Mutating a minibinder against a DNA methylase

The surface this binder covers on its target, a DNA methylase, consists of a helix near the C-terminus and the loops beside it. The helix offers hydrophobic patches among charged side chains, and the binder, a 66-residue miniprotein, lays its β-strands across them.

Target sequence: MTDYKQDNIWLMQGDCLERMKEIESGSVDMILTDPPYGTTACKWDSIIQLEPMWEQLKRIIKPNGAIVMTASQPFTTTLIASNMKMFKYCWVWEKSKATGHLNAKKRPMVKHEDIVVFYGKQPTYNPQGLIEKEVPTISKGDRGKKGIGSSGECYGKATKDAVQTHTNYPLSIIRCNVDMKAEFHPTQKPVALMEYLIKTYTNEGETVLDFTMGSGTTGVAAKNINRNFIGIELDDGYFEVAKERINKS

Starting binder: DIRITAYFREFRNYIEGALWLEANGERTLFFPYYDKETGEANLYTESGKAYPVPAEDFLRLVRRFR

Co-folded model of the target and the binder:
Amino acid sequence: MTDYKQDNIWLMQGDCLERMKEIESGSVDMILTDPPYGTTACKWDSIIQLEPMWEQLKRIIKPNGAIVMTASQPFTTTLIASNMKMFKYCWVWEKSKATGHLNAKKRPMVKHEDIVVFYGKQPTYNPQGLIEKEVPTISKGDRGKKGIGSSGECYGKATKDAVQTHTNYPLSIIRCNVDMKAEFHPTQKPVALMEYLIKTYTNEGETVLDFTMGSGTTGVAAKNINRNFIGIELDDGYFEVAKERINKS
Amino acid sequence: DIRITAYFREFRNYIEGALWLEANGERTLFFPYYDKETGEANLYTESGKAYPVPAEDFLRLVRRFR
Repeated sequence: MTDYKQDNIWLMQGDCLERMKEIESGSVDMILTDPPYGTTACKWDSIIQLEPMWEQLKRIIKPNGAIVMTASQPFTTTLIASNMKMFKYCWVWEKSKATGHLNAKKRPMVKHEDIVVFYGKQPTYNPQGLIEKEVPTISKGDRGKKGIGSSGECYGKATKDAVQTHTNYPLSIIRCNVDMKAEFHPTQKPVALMEYLIKTYTNEGETVLDFTMGSGTTGVAAKNINRNFIGIELDDGYFEVAKERINKS
Repeated sequence: DIRITAYFREFRNYIEGALWLEANGERTLFFPYYDKETGEANLYTESGKAYPVPAEDFLRLVRRFR
């Protein structure tokens, strides 16, 4: 099993819990992974032991780095519960088509996936899609009440004016079909979605890890937008697919 | 002059894969998907465009690259 390591790309074939040990502590700005933990799994959907996983992810991620995972229920609940301390919020990825047609008489068809965000310290957050205002809005600060104690009355209050230069901050629902012109695939994530998440939580030249990269979509996205990439895949066929996709000029 | 290389993974309710189609020196990547519940089979492009295929042809392809 030979690593692929050229330029700003490092691809490893093997078990992610073992191969992550080779990644230097505090060396990764963002982890973005679609882990294969599914309830319909055969032997190909090996259950990743979450405690050893978090041990490696916490070690590898920079203190102000974001850990972002795509998931669907019921795995979303299990994943969040395994690290409530670092869990912060979710995005919802709205898909262009629903699934679960055979159970439609018993429960809703599913038209989304969850994007679960974990971090310790506030990471880079680059809101995408902002619209610059032609005329900035000034919101007057609370100047505090004068005359009673120099420190107590304004404690915890904003005392300076705020200037609002942009609108259209991101909402928690991401609509790839409308906003990114991405088409539906039942099991593959759009490159545009990965680019959106990577741009949100990293700057150019920073490093993204996908420890279950599959066909390499996260790596393609990272390379497209000038980020370094570390990828891990157990399956030798998918590893070769990912390597070829990411290196495709 | 057509060459196919494919990798498939089978799950309880579906079969997915990655397929390279090589013709005239050009390689095109597809993501095959067969829904065992509906019987529908497609080759998807990287952008998500679907090309339907007969289920029997899909399953023959899966057996070839198993």

All structures and outcomes here are computed predictions, and none has been confirmed by experiment. Each mutant is made from, and compared with, the working design, meaning the best so far. Mutations are always in the binder.

1. Arg12His and Glu46Lys alter two loop residues. Arg12 grazes target Thr40 and Cys42, while Glu46 forms a salt bridge with target Arg245. The mutant ranks far lower, and no reliable binding pose emerges. Lysine may be repelled by Arg245, although the change at position 12 could also contribute.

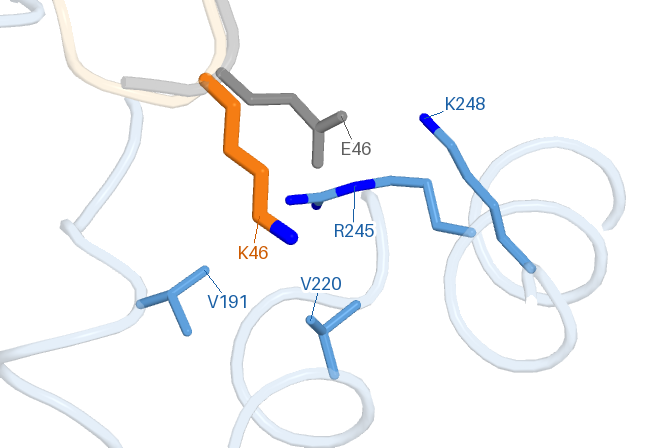
Glu46Lys, laid onto the earlier design's pose near target Arg245 and Lys248, with the old side chain gray, the new one orange and target residues blue. The close-ups each come from a single predicted structure, whose polar contacts are dashed; the text counts only contacts that most of the models share.

2. Arg12Glu and Glu46Arg reverse the charges of the same two residues, near target Thr40 and Arg245 respectively. The calculation strongly disfavors the pair and again cannot place the binder with confidence. Both mutants so far put a positive charge beside Arg245, which suggests repulsion, but both also remove Arg12.

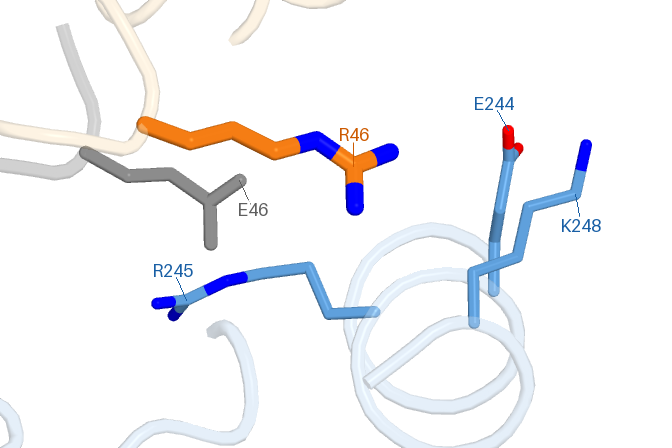
Glu46Arg, with target Glu244, Arg245 and Lys248.

3. Tyr44Arg replaces a ring resting on target His185 and Pro186, and Glu46Asp shortens the acid paired with target Arg245. The ranking hardly moves, so neither is kept. Asp46 retains the salt bridge. Arg44 still touches His185 and hydrogen-bonds to the backbone of target Glu183, perhaps compensating for leaving Pro186.

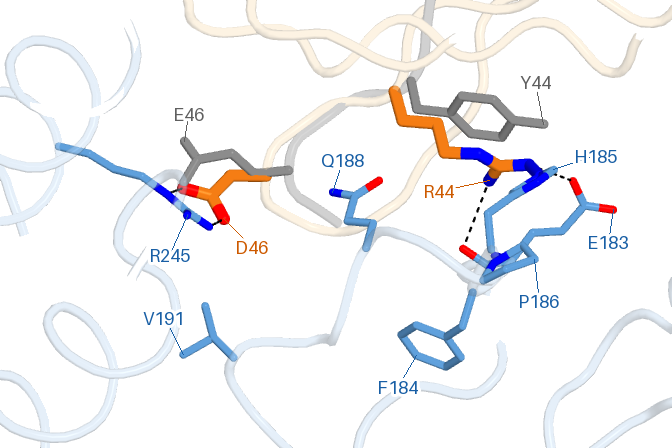
Tyr44Arg and Glu46Asp, with target Glu183, His185, Pro186 and Arg245.

4. Tyr7Phe and Arg9His lie in the first strand, where Tyr7 sits against target Gly237 and Val241, and Arg9 against target Tyr238. This mutant comes out far ahead in the prediction and becomes the working design. Phe7 now reaches Tyr238 too, while His9 stays on that ring and hydrogen-bonds to target Asp235. A nonpolar ring and a compact polar one may fit this end of the helix more closely, but their contributions cannot be separated.

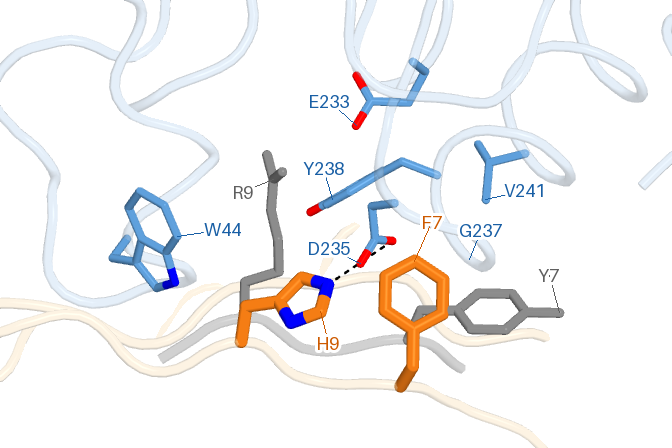
Tyr7Phe and Arg9His, with target Asp235, Gly237, Tyr238 and Val241.

5. Ala18Gly removes a second-strand methyl group that just brushes target Val241, and Arg60Ala trims a helix residue with no lasting target contact. The pair ranks higher and is carried forward. Neither new residue holds a contact, but binder Leu29 regains Val241, and binder Trp20 reaches target Glu240. Glycine may let the sheet settle closer, though an effect of Ala60 cannot be excluded.

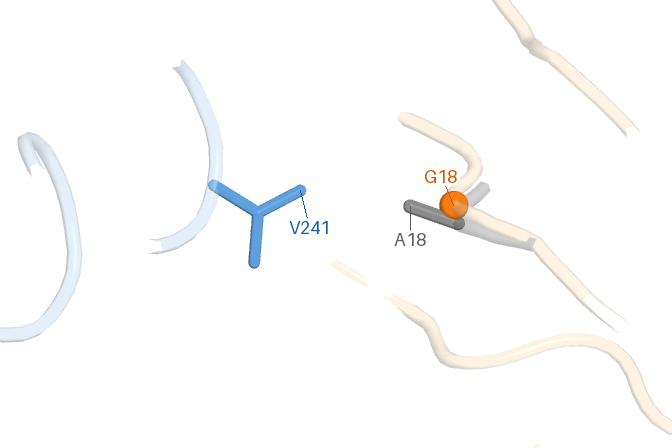
Ala18Gly, with target Val241.

6. Asn13Lys changes a loop residue that has no stable contact with the target. The prediction is about level, and Asn13 stays. Lysine finds no partner either, which probably explains why the added charge matters little.

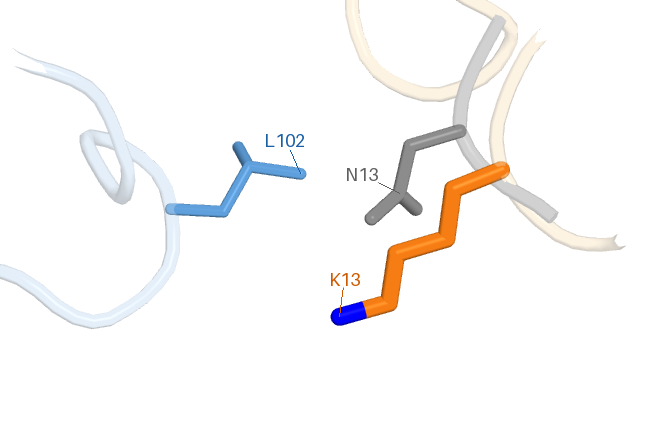
Asn13Lys, with target Leu102.

7. Glu10Lys reverses a charge that grazes target Lys43. Glu16Asp shortens a second-strand residue that leans on target Thr187 and hydrogen-bonds to target Tyr238. The mutant is disfavored by the calculation and dropped. Asp16 keeps the hydrogen bond but leaves Thr187, and Lys10 has no steady partner. Either shorter reach or a positive charge near Lys43 could be responsible.

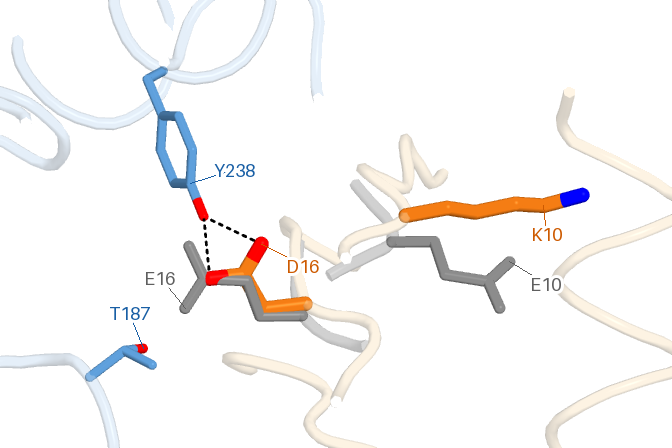
Glu16Asp and Glu10Lys, with target Thr187 and Tyr238.

8. Arg66Gln neutralizes the side chain of the binder's last residue, which lies away from the target. It comes out about even and is not adopted. Glutamine also stays clear of the interface, so the charge here seems unimportant.

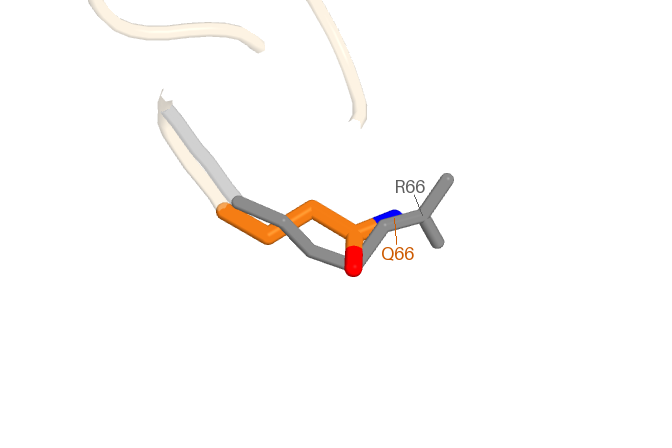
Arg66Gln, with no target residue close enough to draw.

9. Leu29Tyr enlarges a third-strand residue nestled against target Val241 and Arg245. The mutant falls far behind in the prediction. Tyr29 keeps Val241 but loses Arg245, and nearby binder Phe31 loses its own contact with Val241. The rigid, hydroxyl-tipped ring probably fits poorly in a space that suits leucine, disturbing the surrounding packing.

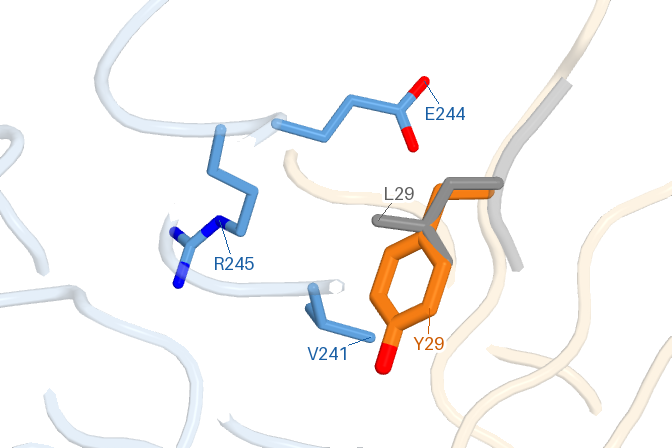
Leu29Tyr, with target Val241, Glu244 and Arg245.

10. Ala23Val adds bulk at a position off the interface, and Thr45Ser alters a fourth-strand residue whose backbone hydrogen-bonds to target His185. The calculation shows no real preference, so the working design stands. Neither new residue has a steady contact, but a backbone hydrogen bond from binder Lys49 to target Glu183 appears and may offset the lost one.

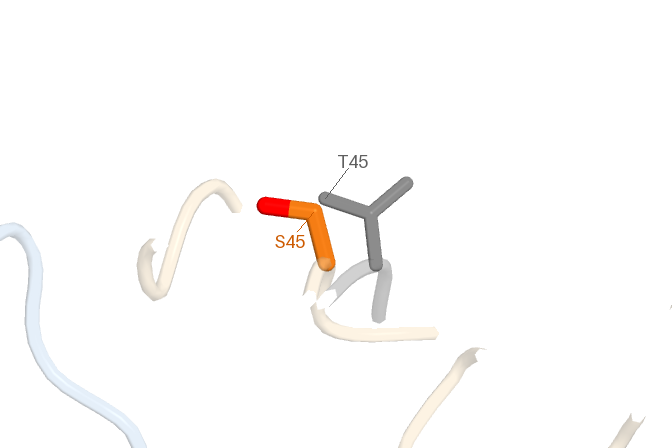
Thr45Ser, with no target residue close enough to draw.

11. Phe7Tyr and His9Arg restore the starting residues. Phe7 covers target Gly237, Tyr238 and Val241, while His9 touches target Trp44 and Tyr238 and hydrogen-bonds to target Asp235. The reversion ranks far lower. Yet Tyr7 touches the same residues, and Arg9 forms salt bridges with target Asp235 and Asp236. These contacts do not explain the drop, but the result agrees with mutant 4 and shows that extra salt bridges need not improve a design.

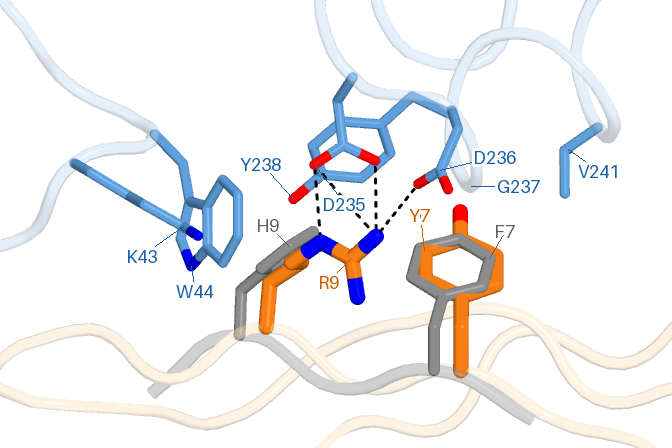
His9Arg and Phe7Tyr, with target Trp44, Asp235, Asp236, Tyr238 and Val241.

12. Glu16His puts a ring in place of the acid that touches target Thr187 and hydrogen-bonds to target Tyr238. The mutant ranks about the same, and Glu16 remains. Histidine preserves both interactions and also rests against Tyr238, suggesting that this position needs hydrogen bonding and reach more than negative charge.

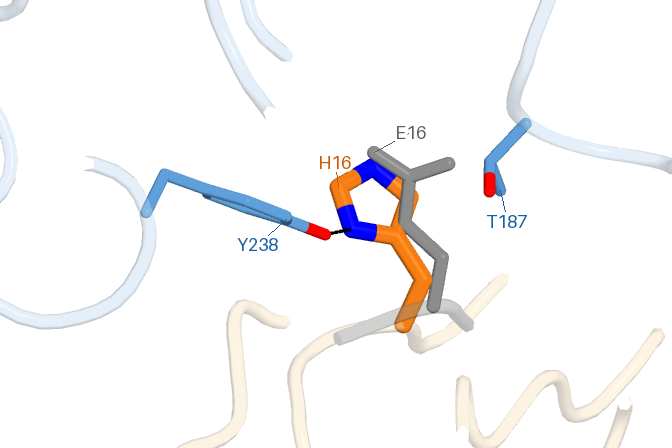
Glu16His, with target Thr187 and Tyr238.

13. Tyr14His changes a second-strand residue that touched target Thr187 at the start but has no steady contact in the working design. The calculation favors it, and it is kept. His14 makes no lasting contact either. Binder Tyr44 gains target Phe184, but it also did so in mutants 6 and 12 without benefit, so the cause is unclear.

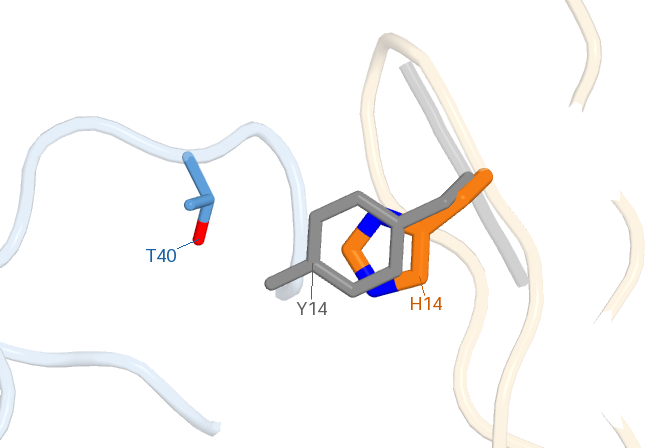
Tyr14His, with target Thr40.

14. Phe7Thr removes the ring lying over target Gly237, Tyr238 and Val241, and Arg12Lys swaps a loop residue that now has no stable partner. The pair is strongly disfavored. Thr7 reaches only Gly237, Lys12 meets target Thr40, and binder Tyr44 slips off target Phe184 and His185. Lost hydrophobic cover on the helix is the likeliest reason, although Lys12 is not tested alone.

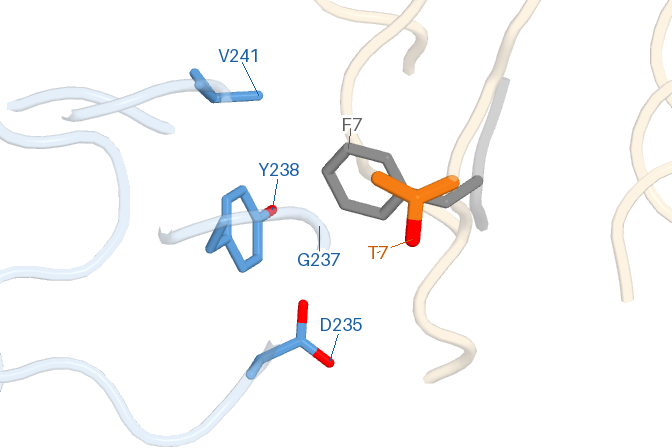
Phe7Thr, with target Gly237, Tyr238 and Val241.

15. Gly17Asp adds a charged side chain where the second strand skims target Tyr238, and Ser47Ile enlarges a loop residue that grazes target Glu183. The mutant comes out far behind, without a dependable pose. Aspartate may crowd Tyr238, or isoleucine may suit the polar loop poorly, but there are no contacts to decide between them.

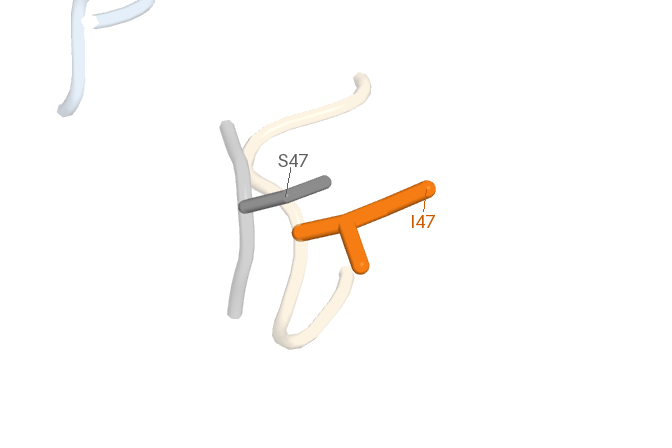
Ser47Ile, laid onto the earlier design's pose, with no target residue close enough to draw.

16. Glu46Val replaces the acid that pairs with target Arg245 with a small hydrophobic side chain. The ranking is essentially unchanged, and Glu46 stays. Valine only brushes target His185 and Arg245, so the salt bridge appears dispensable. Its loss alone is therefore unlikely to explain mutants 1 and 2, leaving repulsion or the changes at position 12 as candidates.

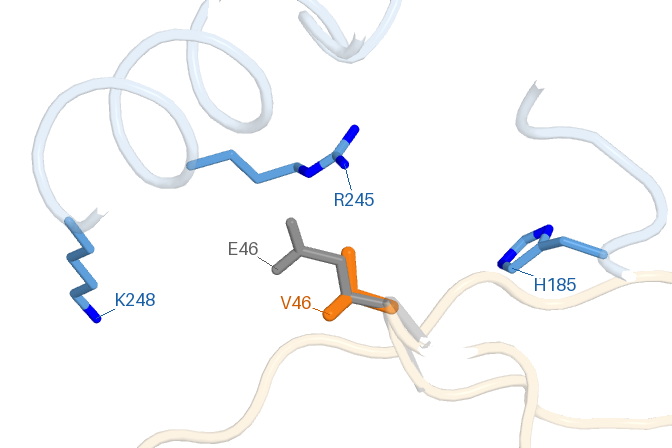
Glu46Val, with target His185, Arg245 and Lys248.

The best design overall is mutant 13, which carries Tyr7Phe, Arg9His, Tyr14His, Ala18Gly and Arg60Ala. It ranks far higher than the starting binder, and its interface is predicted with confidence.

Final binder: DIRITAFFHEFRNHIEGGLWLEANGERTLFFPYYDKETGEANLYTESGKAYPVPAEDFLALVRRFR

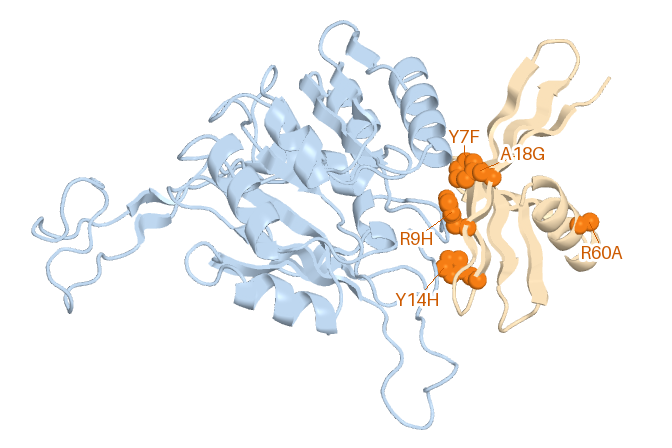
The final complex, with the target pale blue, the binder pale orange and side chains that differ from the start shown as orange spheres.

On the target helix, the predictions favor close hydrophobic packing around Tyr238 and Val241. The binder supplies it with phenylalanine at position 7, paired with histidine at 9 to hydrogen-bond to target Asp235, and with leucine at 29. Position 16 accepts glutamate or histidine as a partner for target Tyr238. Histidine at 14 is favored for unclear reasons, as is glycine at 18 together with alanine at 60.

Binder Trp20 and Arg27 engage target Glu244, while the rings of binder Phe31, Tyr33 and Tyr44 cover the target loop from Phe184 to Gln188. Of these, only Tyr44 is varied, and arginine is tolerated there alongside Asp46. Position 46 accepts an acid or valine.

The clearest substitution to avoid is tyrosine at 29. On evidence from paired mutations, the predictions also argue against restoring Tyr7 with Arg9, a small residue at 7, a positive charge at 46, Asp17 with Ile47, and Lys10 with Asp16. Overall, they appear to favor a close fit on this surface more than additional salt bridges.